Editing a nanobody against TusB

The starting design is a nanobody of 113 residues, modelled against TusB, a subunit of a sulfurtransferase complex from Gammaproteobacteria. All structures and binding outcomes here are computational estimates, and none has been measured.

The target sequence: MAVLHILSNPDAAASCLASMADGDALLILGDGAFALANLVPPERSGVIAQDALDRGIALSEGVDRLSYANFVEWVVAYRSSVSWT

The starting nanobody, numbered sequentially like the target rather than by an antibody scheme: DVQLQASGGGSVQAGGSLRLSCVASQNTDGIIDMGWYRQVPGSQRERVALIRGSFKSYAGSVEGRFTISRDNAKNSIYLQMNNLKPEDSAVYYCRAFSDRDYWGQGTQVTVSS

Predicted complex (target, then binder):
């Protein structure tokens, strides 16, 4: 079953990526956006665009730019989630 | 298992339009996202468009020219391709993702200059 990993603590990024199984998705919000400088995005990756913008973080092509409404839809679609705070 | 049936490919002059269709064998209740990918021989398959709920995204090379849409009543997605260019020539694949990827057979798009 696919799991949505929600990353808000950039210091947890390595543990988060190590825990992801095939088919899992990564959603980055808040201060988690600082992790983007040092991670290779998984195939299914998104970041809250406003959170990255607020922190001056450039967005790469490997990460979907999401609204908070998109975030809610991801949570509903991926029935299971894990938060990395 | 989800089975995907894609159609709508063909040959067209540059500047023309085509509409691709993809029908899923079951309703989309368990499907997280769907999309269109394309492949030129000798290259990796690339994402062209993705739809997930209200979220839509496009490859930069097609943004403004291609539109993905979904009709849940027909378990279908579509790709409207306008202002086609020779570099859009490829085999186009429909994809659905739930707990794994499901792929349709490709449909050839050929754009002549």
């Amino acid at each position: 079953m696919a799991v949505l990993h929600i990353l808000s603590n950039p210091d947890a990024a390595a543990s988060c990526l190590a825990s992801m199984a095939d088919g899992d998705a990564l959603l980055i919000l808040g201060d988690g956006a600082f992790a983007l400088a040092n991670l290779v995005p998984p195939e299914r990756s998104g970041v809250i665009a406003q959170d990255a913008l607020d922190r001056g973080i450039a967005l790469s092509e490997g990460v979907d730019r999401l609204s908070y409404a998109n975030f809610v839809e991801w949570v509903v679609a991926y029935r299971s989630s894990v938060s990395w705070t | 298992d989800v089975q995907l049936q894609a159609s709508g490919g063909g040959s067209v002059q540059a500047g023309g339009s085509l509409r691709l269709s993809c029908v899923a064998s079951q309703n989309t209740d368990g499907i997280i996202d769907m999309g269109w990918y394309r492949q030129v021989p000798g290259s990796q398959r690339e994402r062209v468009a993705l739809i997930r709920g209200s979220f839509k995204s496009y490859a930069g090379s097609v943004e403004g020219r291609f539109t993905i849409s979904r009709d849940n009543a027909k378990n279908s997605i579509y790709l409207q391709m306008n202002n086609l260019k020779p570099e859009d020539s490829a085999v186009y694949y429909c994809r659905a993702f739930s707990d794994r990827d499901y792929w349709g057979q490709g449909t050839q798009v050929t754009v002549s200059s």

The binder's CDR2 lies against a target helix, where R52 rests on W74 and S54 hydrogen bonds to N70 and E73. Beside them, F55 covers the target's D64, L66 and N70, while R52 and framework R47 form salt bridges with D64. In CDR1, I32 meets the target's A77 and Y78. In CDR3, F97 sits against the target's A2, G23, R44 and Y78, and D101 pairs with R44. Like charges also meet: binder R95 is near target R44, and binder D101 near target E43. This design is the current lead, and each new design is built on the lead and compared with it.

Does S54Q/D101T make the binder stick better to the target? No, predicted binding is far worse, and no reliable pose emerges. Glutamine lengthens the side chain that bonded to the target helix, and threonine removes the charge that paired with target R44. Either could be responsible.

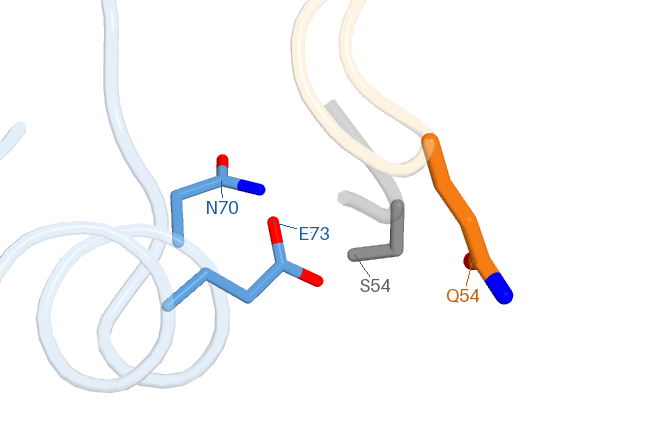
S54Q beside target N70 and E73, with the old side chain gray, the new one orange and target residues blue. Here and below, any dashes link polar atoms that lie close in one sampled model; some don't hold up in repeat predictions, and the text doesn't count them.

Is this binder improved by S54R/F97I? It appears not; predicted binding drops sharply, and the complex cannot be placed with confidence. A long cation replaces the small serine, and a branched chain replaces the ring against target G23 and Y78. Their effects cannot be separated.

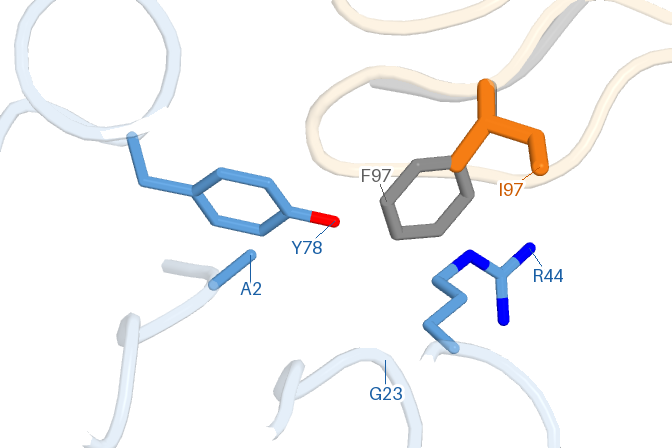
F97I, laid onto the earlier pose, with target A2, G23, R44 and Y78.

What happens to binding in the I32G/S54D variant? It likely falls a long way, again without a dependable pose. Glycine has no side chain to lay on target A77 and Y78, and aspartate brings negative charge near target E73. Both are plausible costs.

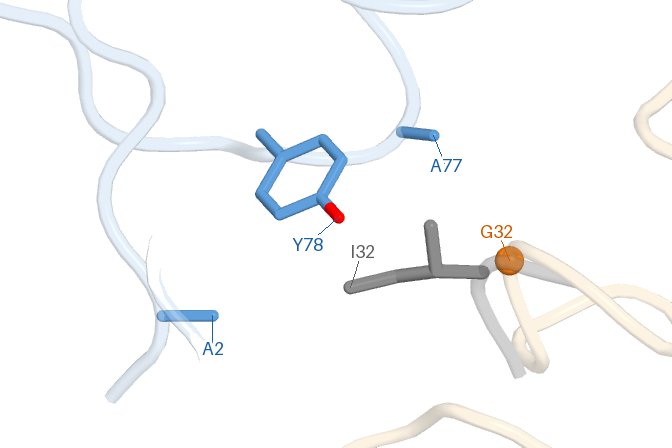
I32G, laid onto the earlier pose, with target A2, A77 and Y78.

Does I32Q improve binding to the target? No, it is predicted to make binding much worse, leaving the pose uncertain. This edit stands alone, which suggests that the patch at target A77 and Y78 prefers isoleucine's hydrocarbon to a polar amide.

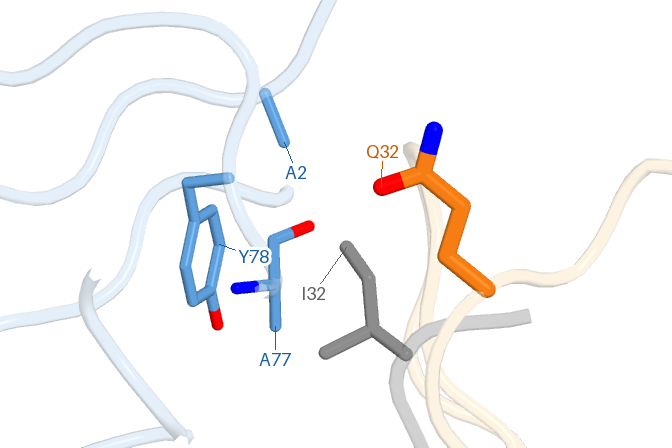
I32Q with target A2, A77 and Y78.

Would S54R/S98G give a tighter hold on the target? No, the computed binding is worse, with no trustworthy pose. Binder S98 only grazes target A2, so the arginine at the hydrogen-bonding position is the more obvious suspect, although glycine could also loosen CDR3.

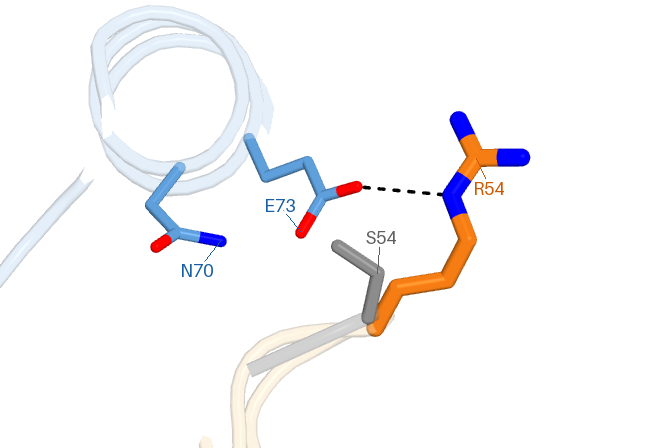
S54R with target N70 and E73.

Is the binder improved by S57A? It appears so; predicted binding rises. Serine and alanine both just brush target D64, so the contacts do not explain the gain. This design becomes the current lead.

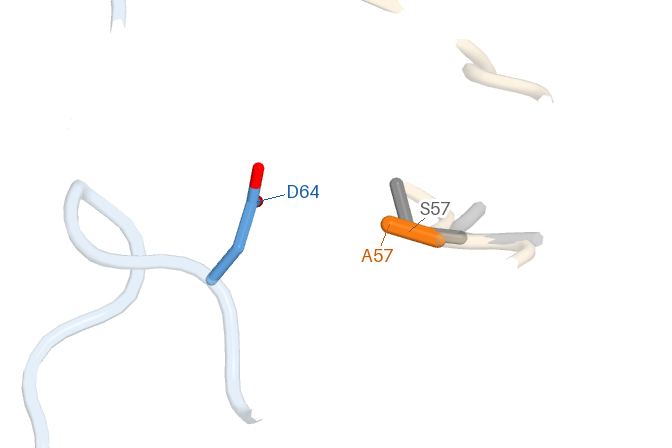
S57A beside target D64.

What happens to binding with R52L/Y58F? It likely goes up. In the current lead, R52 rests only on target W74, whereas leucine reaches E73, W74 and A77. Binder F55 now reaches W74 too, and target R44 trades its salt bridge from binder D101 to D33. Position 58 has no lasting contact with either ring. A compact hydrophobic chain plausibly fits this helix face better, and both edits enter the lead.

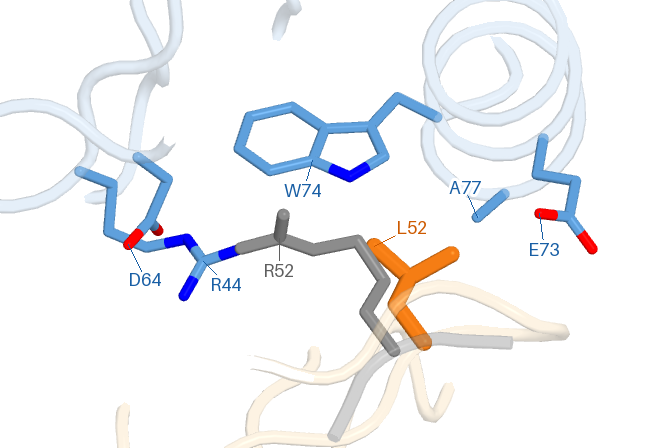
R52L with target R44, D64, E73, W74 and A77.

Does F55N improve binding? No, the prediction is worse. Asparagine keeps target L66 and N70 but gives up D64 and W74, and binder L52 slips off A77. Binder Y37 gains a hydrogen bond to target E43 and binder A57 settles on D64, but these apparently cannot replace the ring's broad coverage.

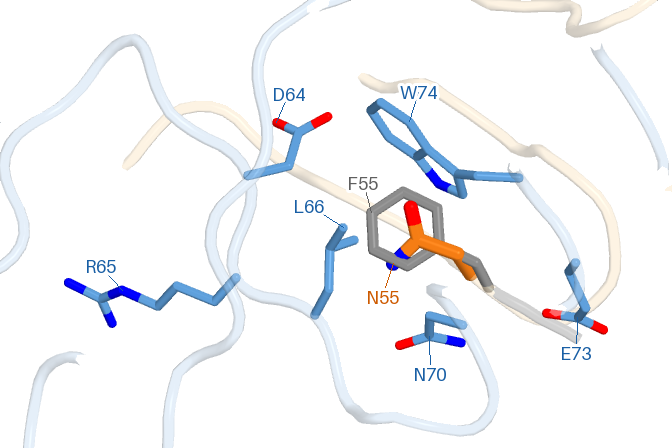
F55N with target D64, L66, N70 and W74.

Does S54Y/F97Y help the binder stick? No, binding is expected to weaken. Y54 leans on target E73 without serine's hydrogen bonds. Y97 bonds to the backbone of target G23 and stays on A2, but leaves R44 and Y78. Both sites lose something, so neither takes the blame alone.

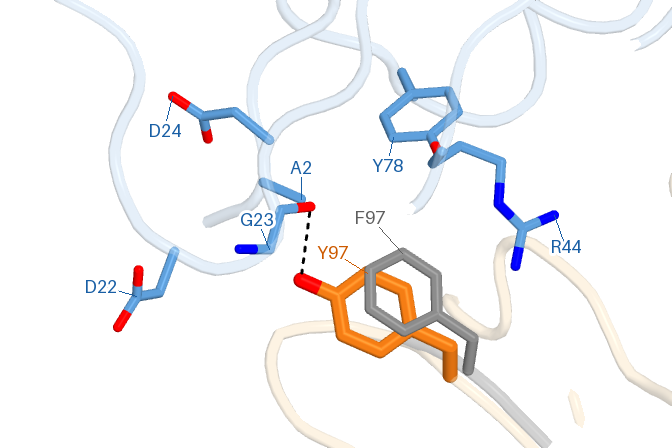
F97Y with target A2, G23, R44 and Y78.

Is the binder improved by S54E? It appears not; predicted binding is about the same. Glutamate loses the side-chain hydrogen bond to target E73 but keeps the backbone one and lies against that residue, while target R44 switches from binder D33 back to D101. The serine hydroxyl therefore seems dispensable, and a flexible acid may point its charge away. The lead keeps serine.

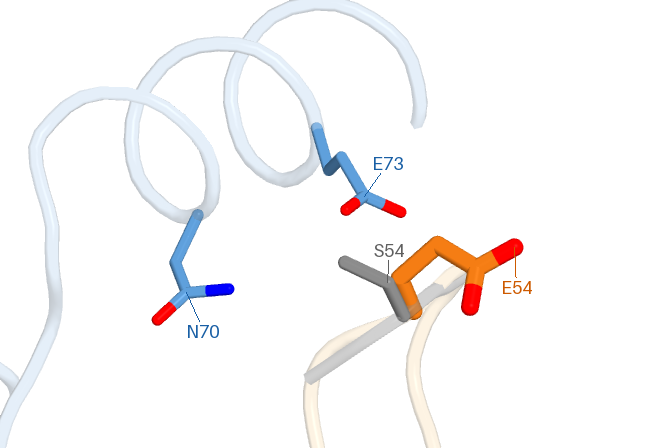
S54E with target N70 and E73.

What becomes of binding in the F55Y/F97Y variant? It likely drops steeply. Each added hydroxyl finds a partner, Y55 with target D64 and Y97 with the target's G23 backbone. Yet Y55 loses target W74 and Y97 loses Y78. A new hydrogen bond may not repay lost packing, especially as a hydroxyl must shed water to form it.

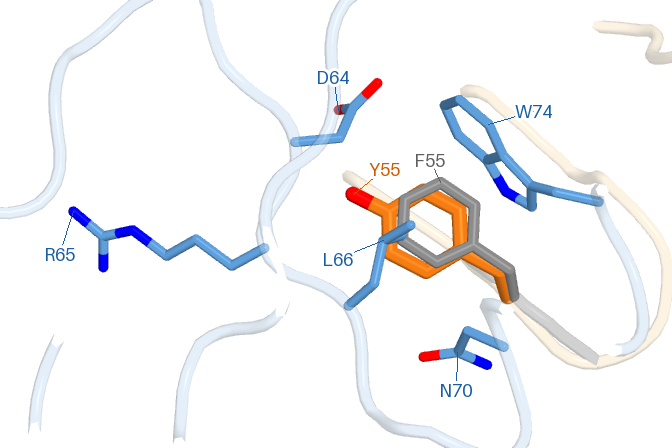
F55Y with target D64, L66, N70 and W74.

Does G53R/F97L improve binding to the target? Yes, according to the prediction. Glycine scarcely reaches target E73, but arginine forms a salt bridge with it and lies along E73, V76 and A77. L97 keeps only target R44, while binder Y37 bonds to target E43 and binder D101 regains R44. The arginine looks the likelier source of the gain, though it is never tried alone. Both edits join the current lead.

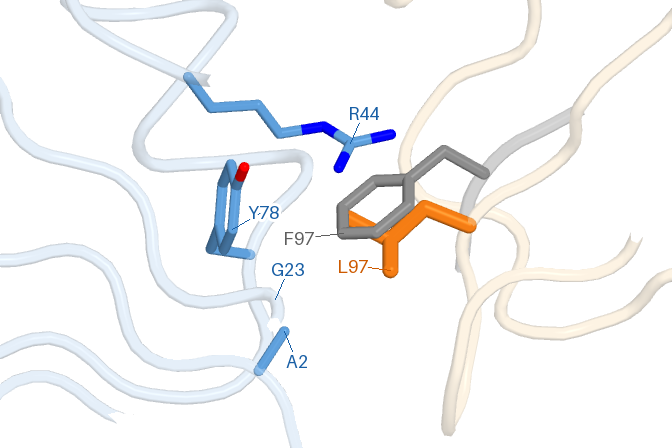
F97L with target A2, G23, R44 and Y78.

Does L52R make this lead stick better? No, predicted binding is far worse, and no convincing pose remains. Restoring arginine removes the leucine from target E73, W74 and A77 and puts a second positive charge beside binder R53. Poorer packing, repulsion or both may be at work.

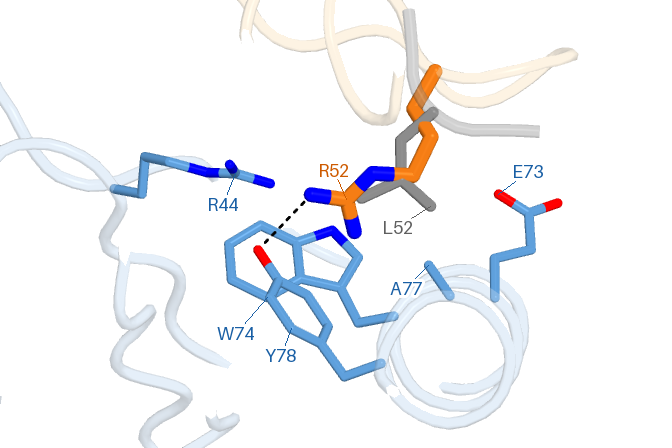
L52R with target E73, W74 and A77.

Is the binder improved by S54E/K56I? It appears not; the computed binding hardly moves. E54 again rests on target E73 and bonds to it through the backbone, and binder L97 picks up target G23. Position 56 stays clear of the target as lysine or isoleucine, which fits a neutral result. The lead is unchanged.

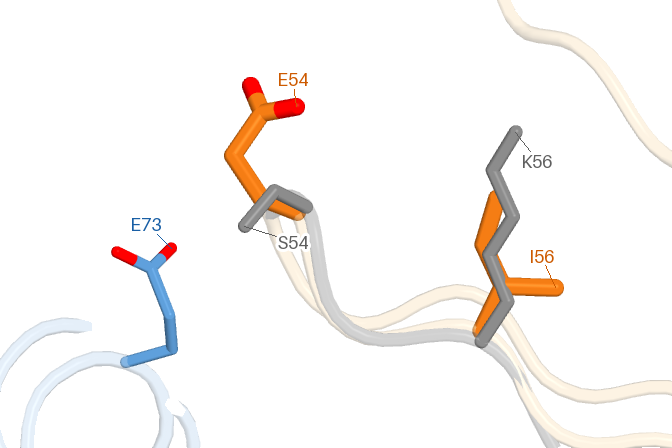
S54E/K56I with target E73.

What happens to binding with F55W? It likely goes down a great deal. Tryptophan keeps phenylalanine's partners and adds a backbone hydrogen bond to target E73, and binder L97 reaches target G23. But binder R53 loses its salt bridge and its packing on target E73 and V76. The larger ring seems to be accommodated at the expense of another part of the loop.

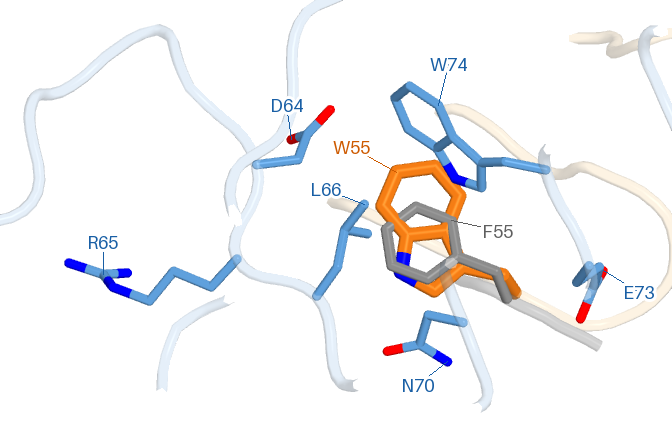
F55W with target D64, L66, N70, E73 and W74.

Does L52Q/R95D improve binding? No, it is predicted to be much worse, and the pose is unresolved. On paper, aspartate turns the repulsion with target R44 into attraction, but glutamine puts a polar group on the patch around target W74. The pair cannot tell us what R95D would do alone.

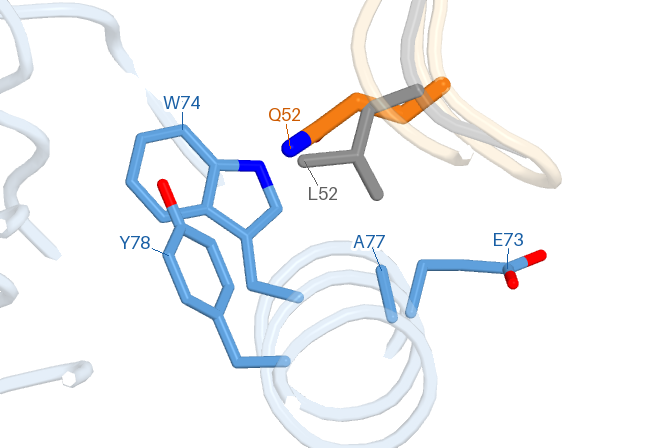
L52Q, laid onto the earlier pose, with target E73, W74, A77 and Y78.

Would L52M/R95Y strengthen the hold? No, expected binding falls heavily. Methionine keeps target E73 and W74 but misses A77, and tyrosine removes the like charge while hardly reaching target R44. The binder shifts, and its R53 comes off target E73 and V76. Hydrophobicity at 52 may not suffice without leucine's shape, though R95Y could also cause the shift.

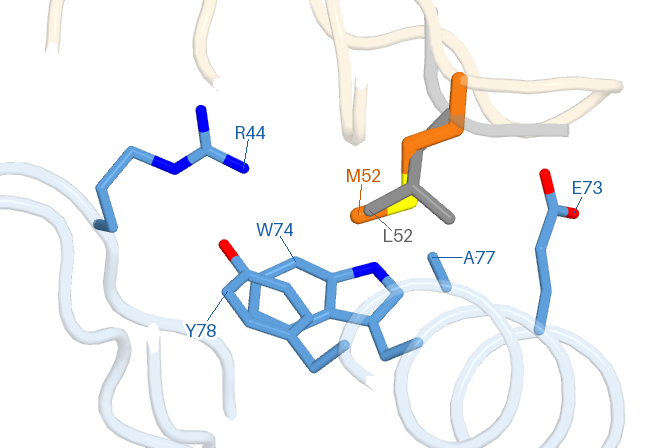
L52M with target E73, W74 and A77.

Is the binder improved by L52R/K56I? It appears not; predicted binding is far weaker, with no settled pose. Removing the nearby lysine's charge does not rescue arginine at 52, which suggests that the lost leucine packing matters more.

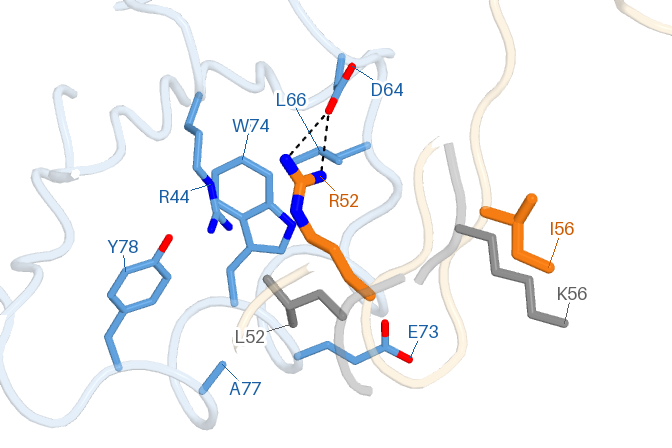
L52R/K56I with target E73, W74, A77 and Y78.

What happens to binding in the M34E/L52R variant? It likely goes down. R52 holds only target W74, binder R53 loses the E73 salt bridge and V76, and binder F55 loses W74. The decline is milder than with L52R alone, but position 34 makes no lasting target contact before or after, so the contacts do not show why.

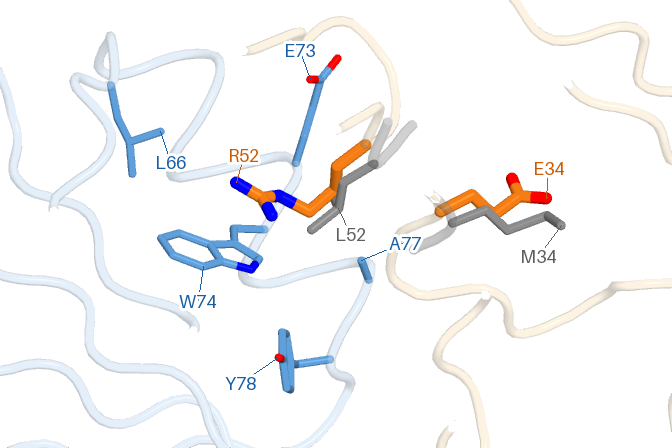
L52R/M34E with target L66, E73, W74 and A77.

The best design overall carries R52L/G53R/S57A/Y58F/F97L. It is predicted to bind far better than the start, and its interface is modelled with confidence.

Its sequence: DVQLQASGGGSVQAGGSLRLSCVASQNTDGIIDMGWYRQVPGSQRERVALILRSFKAFAGSVEGRFTISRDNAKNSIYLQMNNLKPEDSAVYYCRALSDRDYWGQGTQVTVSS

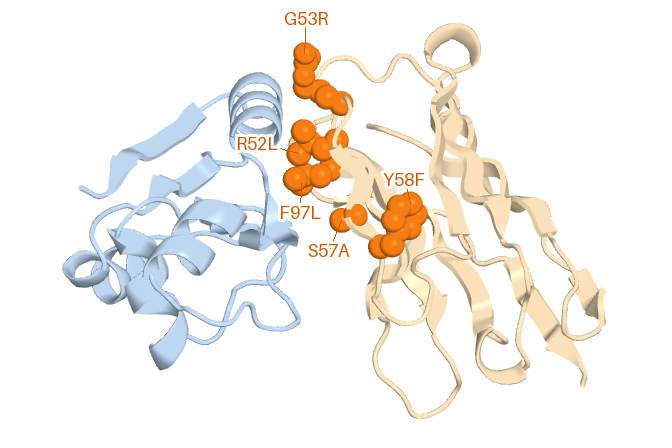
The final complex, with the target pale blue, the binder pale orange and side chains that differ from the start as orange spheres.

What, then, does this target want? The predictions favor close packing on its helix from N70 to A77: binder leucine at 52 on W74 and A77, phenylalanine at 55 spanning D64, L66, N70 and W74, and isoleucine at 32 on A77 and Y78. Around that core they favor complementary polar groups, with binder R53 on target E73, R47 on D64, D101 on R44 and Y37 on E43. Binder position 54 takes serine or glutamate, leucine is accommodated at 97, and alanine is preferred to serine at 57 for reasons unseen.

The predictions argue against polar or charged residues at 32 and 52, against shrinking, enlarging or hydroxylating the ring at 55, and against changes that pull binder R53 off the helix. An added hydrogen bond or a relieved charge clash deserves little trust when the surrounding packing is lost with it.